# Substitutions in an antibody Fv against a T9SS target domain protein

The surface covered by this antibody Fv was made mostly of β-strands and a short loop, with hydrophobic patches lying beside polar and charged side chains. It belonged to the T9SS C-terminal target domain-containing protein of Chryseotalea sanaruensis, of which the sequence below may be one domain. All structures and binding effects described here were computed, not measured.

Target: MTNARSLQITPDCDQFNVKVTVDQNNKVVLEVTGLKGKQLLHLVGNKGFAKQNISEEELNNLGKGSYVLIVIDQKGSENFCQKHVDFTIN

Starting Fv: VH: EVQLVQSGAEVKKPGESLKISCKGSGYTFTNYYIGWVRQMPGKGLEWMGIIYPGNSKTRYSPSFQGQVTISADKSISTAYLQWSSLKASDTAMYYCARTQPGSPALAFWGQGTLVTVSS VL: DIVMTQSPDSLAVSLGERATINCKSSQSHLDDPNGEYLLAWYQQKPGQPPKLLIYWASTRASGVPDRFSGSGSGTDFTLTISSLQAEDVAVYYCQQVGVDDRTFGQGTKVEIK

Co-folded model of the target and the binder:
């Protein structure tokens, strides 16, 4: 039997990749590969703005500004991967 | 176990350069921000800046923009804070910290590096 | 630029009594109906690095005792210690966290009365 904690830190996260594209109409496209568990999205903006569990639809209703999207592959309560992706709405 | 181990205390003179380090272990170094926080003697906490080692992108507090350089070497799981020319007012404790999973709040802190700058 | 103002600057509380620390942000997202705040609270004991207590304004970090709770929204936030213990003597800091505005409050020193 393998220890689940050792697996969550290293091998599973190497295949988890995230890309965010913002087109000329400020449409935000999120591409996630290697997702093995539940996808969670948290958004952080400027001036204290933040939103937990933001939906992909909500990403297309953002005001102008700089943002960081935290994309999480949650495979268990202590087994997850995450990536941070910066983007800007002009 | 997540650990951040910082380089040892420094005694420097004004005008000297300095690079202090913060080595992370027990987690995937490239997946979390590392922040740097200054605490001057007897004073509160001041955020200095952050780095995402996965792409080396940095953000600085306006008070520290141009005053320090934050960098990381992901091959050795180490973040750095660096001055090209120290001032006496740089005398402080400097902490590195890693973010909380799912949040940019600072959950795991190094032990601190005391930097003393005096003539 | 966001300024985080804590009150009081220092607080003396008898063992077992409630301690209340306030944190006020100079700016609000009241014009954004979907906005939330990533507000964090930290404890710093003498000679130690800070320790995260609360994030997302009210979420307790792992291993933090139930007597610590966070509340508030908009510009006004509160850290409450429901029954002060001897080991709670420390300085407490709030922090409003954004992409470029991660300012700490000035700190509140909590002592036993």

Binder residues are marked HC (heavy chain) or LC (light chain), and unmarked residues belong to the target. Numbering is sequential along each chain and follows no antibody scheme.

At the start, the HC lay over Phe80, Gln82, His84 and Asp86, while the LC covered much of the stretch from His42 to Gln52 and reached Ser66 to Val68. Each step made one substitution in the running best.

## 1. LC Trp56Phe

LC Trp56Phe scored below the starting design. In CDR-L2, the tryptophan had rested against His42, Ala50, Lys51 and Gln52, and a smaller ring may have been unable to span that patch. The variant could not be placed on the target with confidence, so this explanation remained tentative.

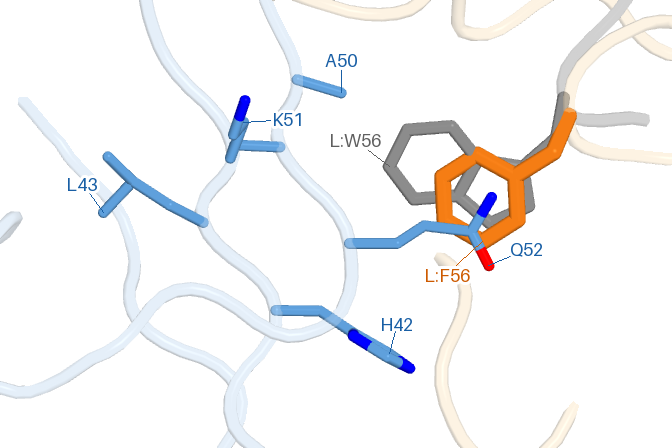
LC Trp56Phe near His42, Ala50, Lys51 and Gln52, with the old side chain in gray, the new one in orange and target residues in blue. In every panel, a dashed line is a polar contact in that particular model; a bond that most other predictions lack is treated as absent in the text.

## 2. HC Tyr52Asn

With HC Tyr52Asn the modelled interface improved, and this variant became the running best. The CDR-H2 tyrosine had packed against His84 and hydrogen-bonded to its backbone. Asparagine gave up the packing, kept the bond and added one to Asp86. HC Tyr33 also reached Val68 and Asp86, although HC Asn31 lost a backbone bond to Gln82. A short amide probably suited the space beside Asp86 better than a ring.

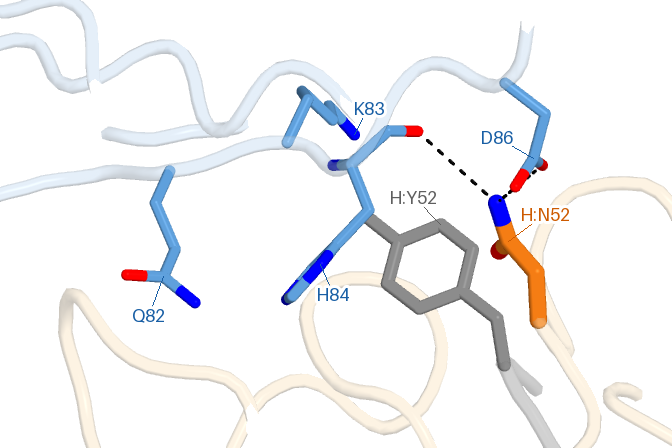
HC Tyr52Asn with Gln82, Lys83, His84 and Asp86.

## 3. HC Tyr33Phe

HC Tyr33Phe was predicted to stabilize the complex and was carried forward. Removing the hydroxyl from this CDR-H1 residue cost a hydrogen bond to Asp86, but the ring, already against Val68 and His84, now also lay on Val85 and Asp86. HC Asn31 exchanged a bond to Lys83 for a backbone-to-backbone bond with His84, HC Tyr32 met His84, and HC Arg59 bonded to Ser66. Closer seating of the loop apparently outweighed the lost bonds.

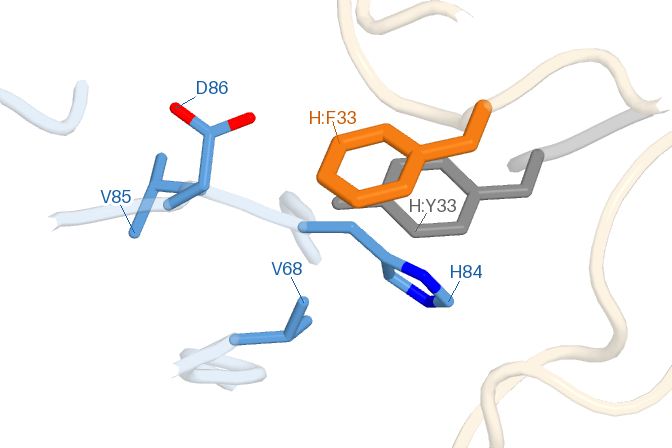
HC Tyr33Phe with Val68, His84, Val85 and Asp86.

## 4. HC Asn52Tyr

The reversion HC Asn52Tyr gave a far poorer predicted binder. The restored tyrosine leaned on Lys83, and the asparagine's bond to Asp86 disappeared. So did several gains of step 3, including the backbone bond between HC Asn31 and His84. The close fit of CDR-H1 therefore seemed to depend on a compact neighbor in CDR-H2.

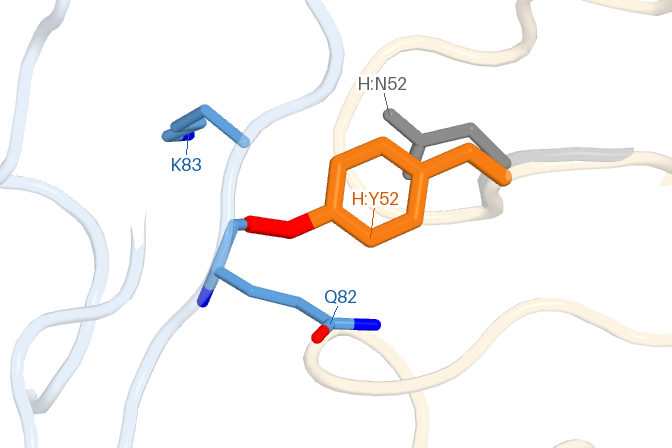
HC Asn52Tyr near Gln82 and Lys83, with the old binder superimposed on the new pose.

## 5. HC Phe33Ile

HC Phe33Ile was inferior by the score. Of the patch that phenylalanine had covered, from Val68 across to Asp86, isoleucine touched only His84. HC Arg59 gained a salt bridge to Asp86, but HC Asn31 and HC Tyr32 lost their hold on His84. Hydrophobicity seemed insufficient without the reach of a flat ring.

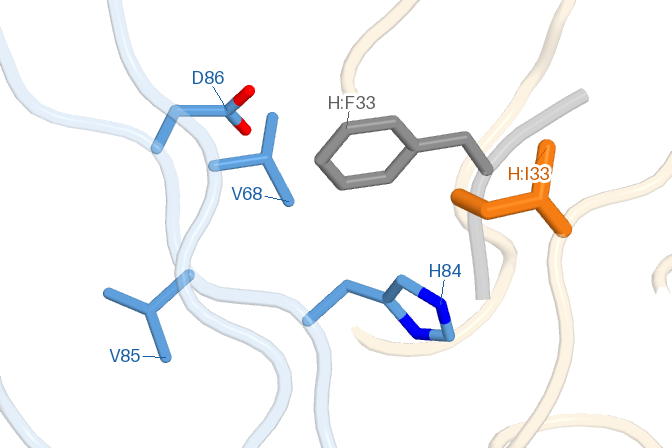
HC Phe33Ile with Val68, His84, Val85 and Asp86.

## 6. HC Tyr32Met

The modelled interface deteriorated with HC Tyr32Met. Methionine met the same partners as the CDR-H1 tyrosine, Gln82 and His84, yet HC Phe33 left Val85 and HC Gln100 lost its backbone bond to His84. The rigid ring may have supported its neighbors in a way that a flexible chain could not.

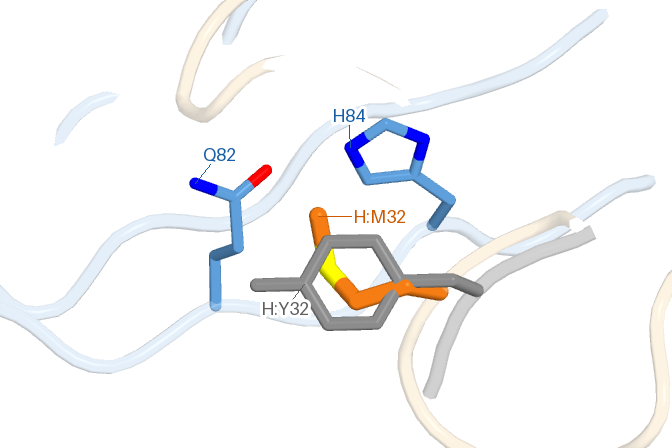
HC Tyr32Met beside Gln82 and His84.

## 7. HC Phe33Arg

HC Phe33Arg was predicted to destabilize the complex severely. Arginine formed no salt bridge with nearby Asp86 and kept only His84 among the ring's partners. HC Asn31 and HC Tyr32 again lost contacts with His84, and HC Asn55 lost its bond to Asp86. An unpaired charge was probably costly on this partly hydrophobic patch.

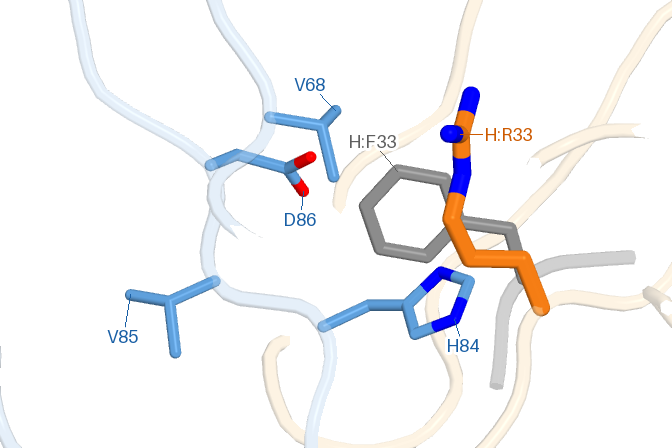
HC Phe33Arg with Val68, His84, Val85 and Asp86.

## 8. LC Leu38Ala

LC Leu38Ala scored above the running best and replaced it. The CDR-L1 leucine had pressed against Val44 and Ala50, whereas alanine only grazed Ala50. No new contact accounted for the gain. One possibility was that leucine had crowded the site, and that trimming it relieved strain.

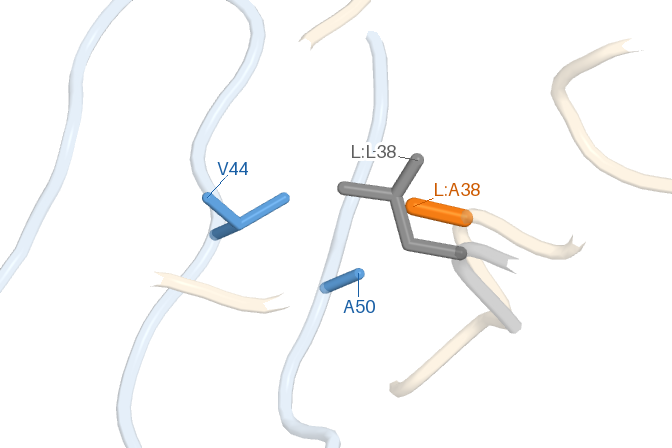
LC Leu38Ala near Val44 and Ala50.

## 9. HC Ser103Ile

HC Ser103Ile fell far below the running best in score. The CDR-H3 serine had lain at the margin of Ile70 and His84, and isoleucine merely brushed Ile70. The contacts did not explain so large a penalty, though a bulky, β-branched residue may have disturbed the loop.

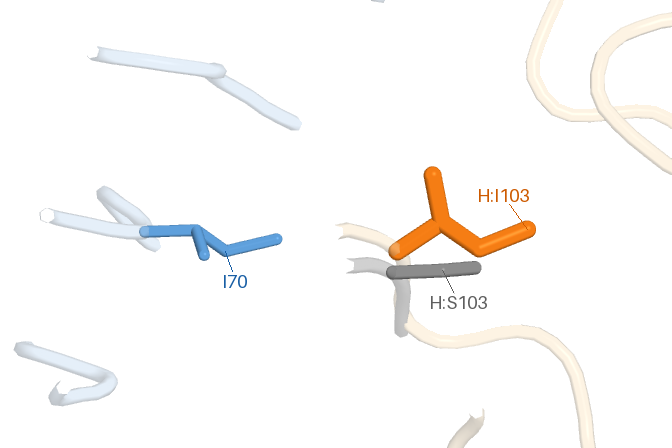
HC Ser103Ile near Ile70.

## 10. HC Gly102Ala

HC Gly102Ala left the score essentially unchanged and was not retained. This CDR-H3 position bonded to Gln82 through its backbone, which alanine did just as glycine had. The methyl group appeared to be tolerated, and distant LC contacts gained with Asn46 and Lys47 brought no net benefit.

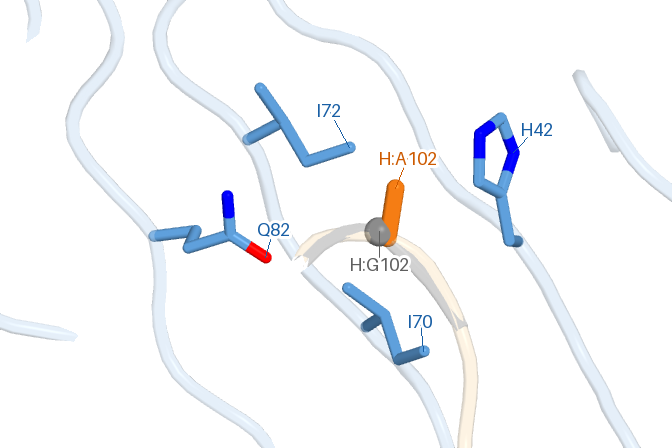
HC Gly102Ala with His42, Ile70, Ile72 and Gln82.

## 11. HC Phe33Asp

HC Phe33Asp produced a poorer predicted binder. Aspartate touched and hydrogen-bonded to His84 but abandoned Val68 and Asp86, while HC Asn31 lost its bonds to the backbone of Gln82 and His84. Like isoleucine and arginine, it failed to cover the patch, and its charge may also have been unwelcome near Asp86.

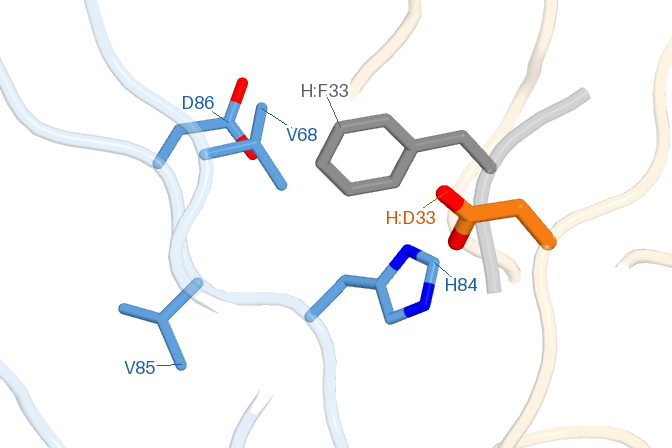
HC Phe33Asp with Val68, His84, Val85 and Asp86.

## 12. HC Tyr32Gln

By the score, HC Tyr32Gln was inferior to the running best. Glutamine stayed against Gln82 but replaced the tyrosine's packing on His84 with a hydrogen bond. Together with step 6, this suggested that the site preferred a broad ring to a flexible chain, whether polar or not.

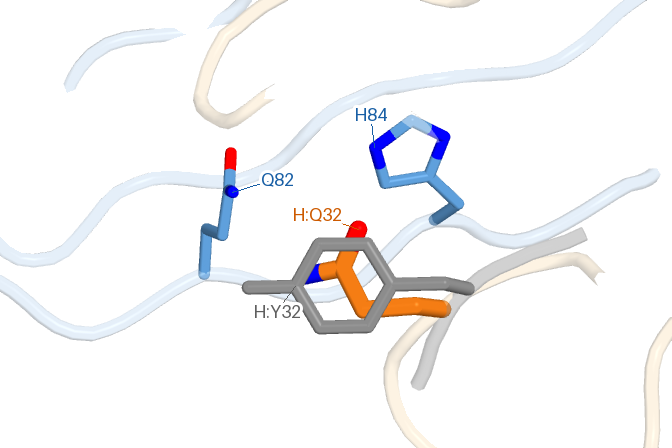
HC Tyr32Gln beside Gln82 and His84.

## 13. HC Thr99His

HC Thr99His was predicted to destabilize the complex. Both residues lay against His84 from the base of CDR-H3. With histidine, HC Lys57 and HC Arg59 formed salt bridges to Asp86, but HC Asn31 lost its backbone bond with His84 and HC Asn55 its bond to Asp86. The larger side chain probably displaced the neighboring loops.

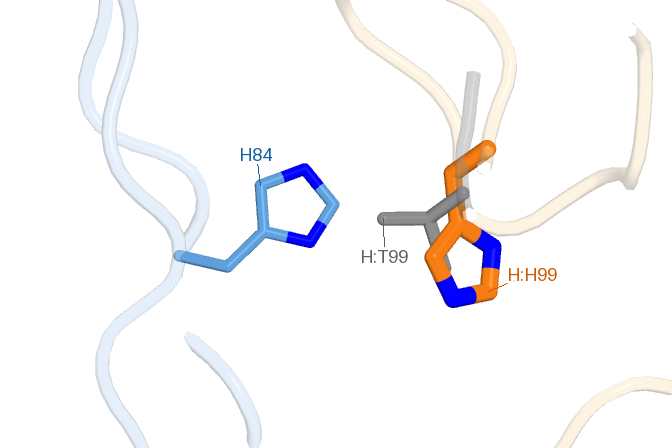
HC Thr99His against His84.

## 14. HC Pro101Arg

On substitution of HC Pro101Arg, the modelled interface deteriorated. Arginine preserved the proline's contact with Phe80 and added a hydrogen bond to the backbone of Ser77, so the contacts did not explain the decline. Proline may have been valuable for stiffening CDR-H3.

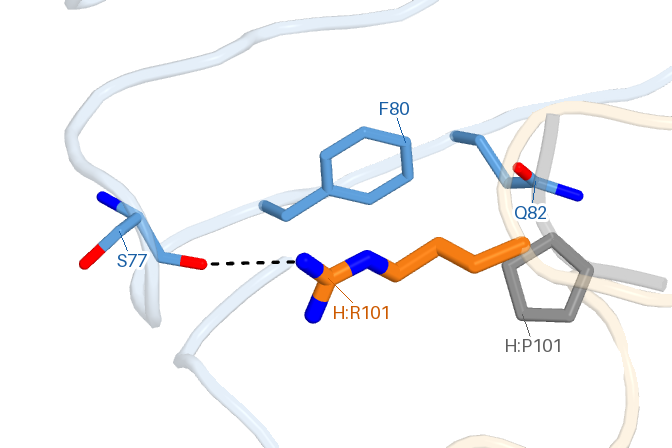
HC Pro101Arg with Ser77, Phe80 and Gln82.

## 15. HC Gly102Phe

HC Gly102Phe scored below the running best. The backbone bond to Gln82 survived, and the new ring reached Ile72 and Phe80. However, His84 lost its packing with HC Thr99 and its backbone bond with HC Asn31. Where a methyl group had been accommodated, a ring seemed to shift the HC away from His84.

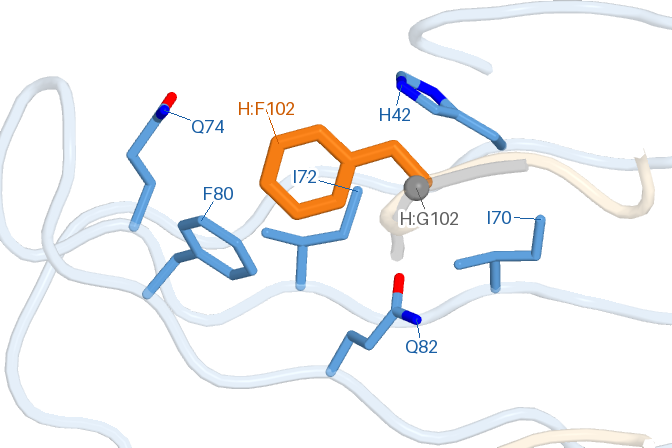
HC Gly102Phe with His42, Ile70, Ile72, Gln74, Phe80 and Gln82.

## 16. LC Val97Met

LC Val97Met made a much poorer predicted binder. The CDR-L3 valine had scarcely reached Val44, and methionine came only marginally into contact with Val44 and Gly48. These contacts left the result unexplained, and the cause may have lain in packing within the antibody.

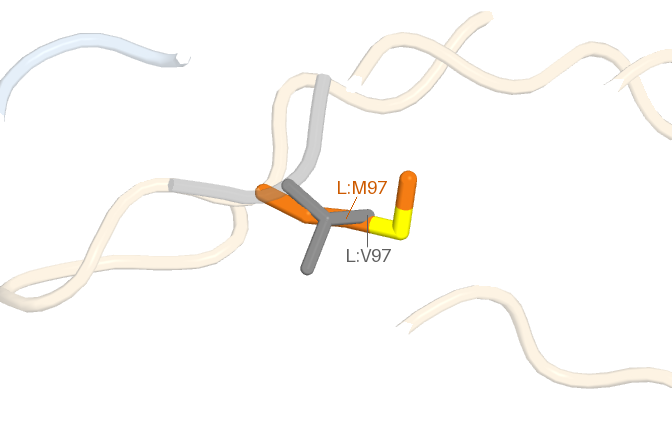
LC Val97Met, with no target residue close enough to be drawn.

## 17. LC Glu36Lys

The charge reversal LC Glu36Lys was inferior by the score. The CDR-L1 glutamate had paired its backbone with that of Ala50, lain along Lys51 and Gln52, and hydrogen-bonded to Gln52. Lysine retained only the packing against Gln52. Repulsion from Lys51 plausibly added to the cost of the lost bonds.

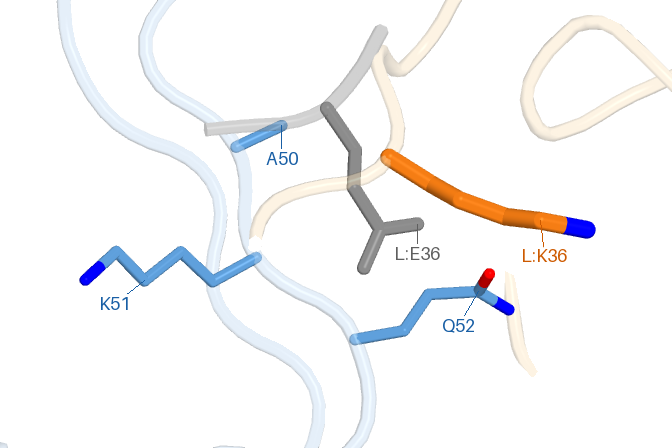
LC Glu36Lys with Ala50, Lys51 and Gln52.

## 18. LC Ala38Phe

With LC Ala38Phe the modelled interface deteriorated sharply. Alanine had skimmed Ala50, and the much larger ring did no more than skim Gly48 and Ala50. A new backbone bond from LC Asn34 to Lys51 did not compensate. The order of alanine, then leucine, then phenylalanine suggested that there was little room here.

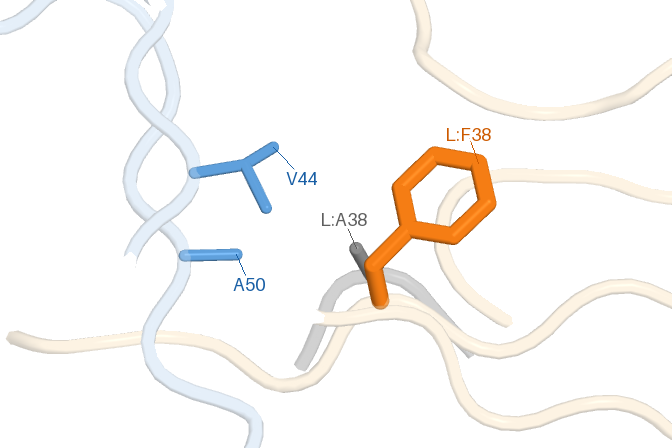
LC Ala38Phe near Val44 and Ala50.

## The resulting design

The best design overall combined HC Tyr33Phe/Tyr52Asn with LC Leu38Ala. It scored far above the starting design, and its interface was predicted with confidence.

Final Fv: VH: EVQLVQSGAEVKKPGESLKISCKGSGYTFTNYFIGWVRQMPGKGLEWMGIINPGNSKTRYSPSFQGQVTISADKSISTAYLQWSSLKASDTAMYYCARTQPGSPALAFWGQGTLVTVSS VL: DIVMTQSPDSLAVSLGERATINCKSSQSHLDDPNGEYALAWYQQKPGQPPKLLIYWASTRASGVPDRFSGSGSGTDFTLTISSLQAEDVAVYYCQQVGVDDRTFGQGTKVEIK

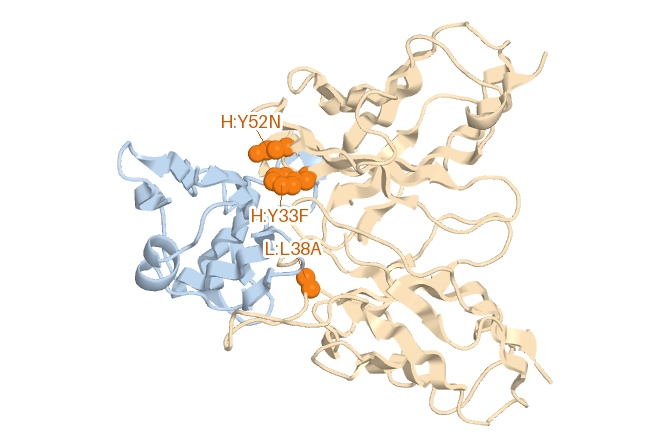
The final complex, with the target in pale blue, the binder in pale orange and the side chains that differ from the start as orange spheres.

## What the predictions favored

The HC interface centered on Gln82, His84 and Asp86. The predictions favored phenylalanine at HC 33 to span Val68, His84 and Asp86, tyrosine at HC 32 against Gln82 and His84, and a compact hydrogen-bonding asparagine at HC 52 facing Asp86. The backbone bond between HC Asn31 and His84 was lost in many poorer variants. In CDR-H3, the preference was for threonine at HC 99, proline at HC 101 against Phe80, glycine or alanine at HC 102, and serine at HC 103.

On the LC, the predictions favored glutamate at LC 36 along Ala50 to Gln52, alanine at LC 38, valine at LC 97 and, more tentatively, tryptophan at LC 56 over His42, Ala50 and Gln52. LC Val99 and LC Asp100 contacted Gly45 and Asn46, respectively, but were never varied.

The changes to avoid, as predicted, were charged or aliphatic residues at HC 33, a positive charge beside Lys51, and added bulk at HC 52, 99, 102 and 103 or LC 38 and 97. Extra contacts tended not to help when they came at the expense of the fit around His84.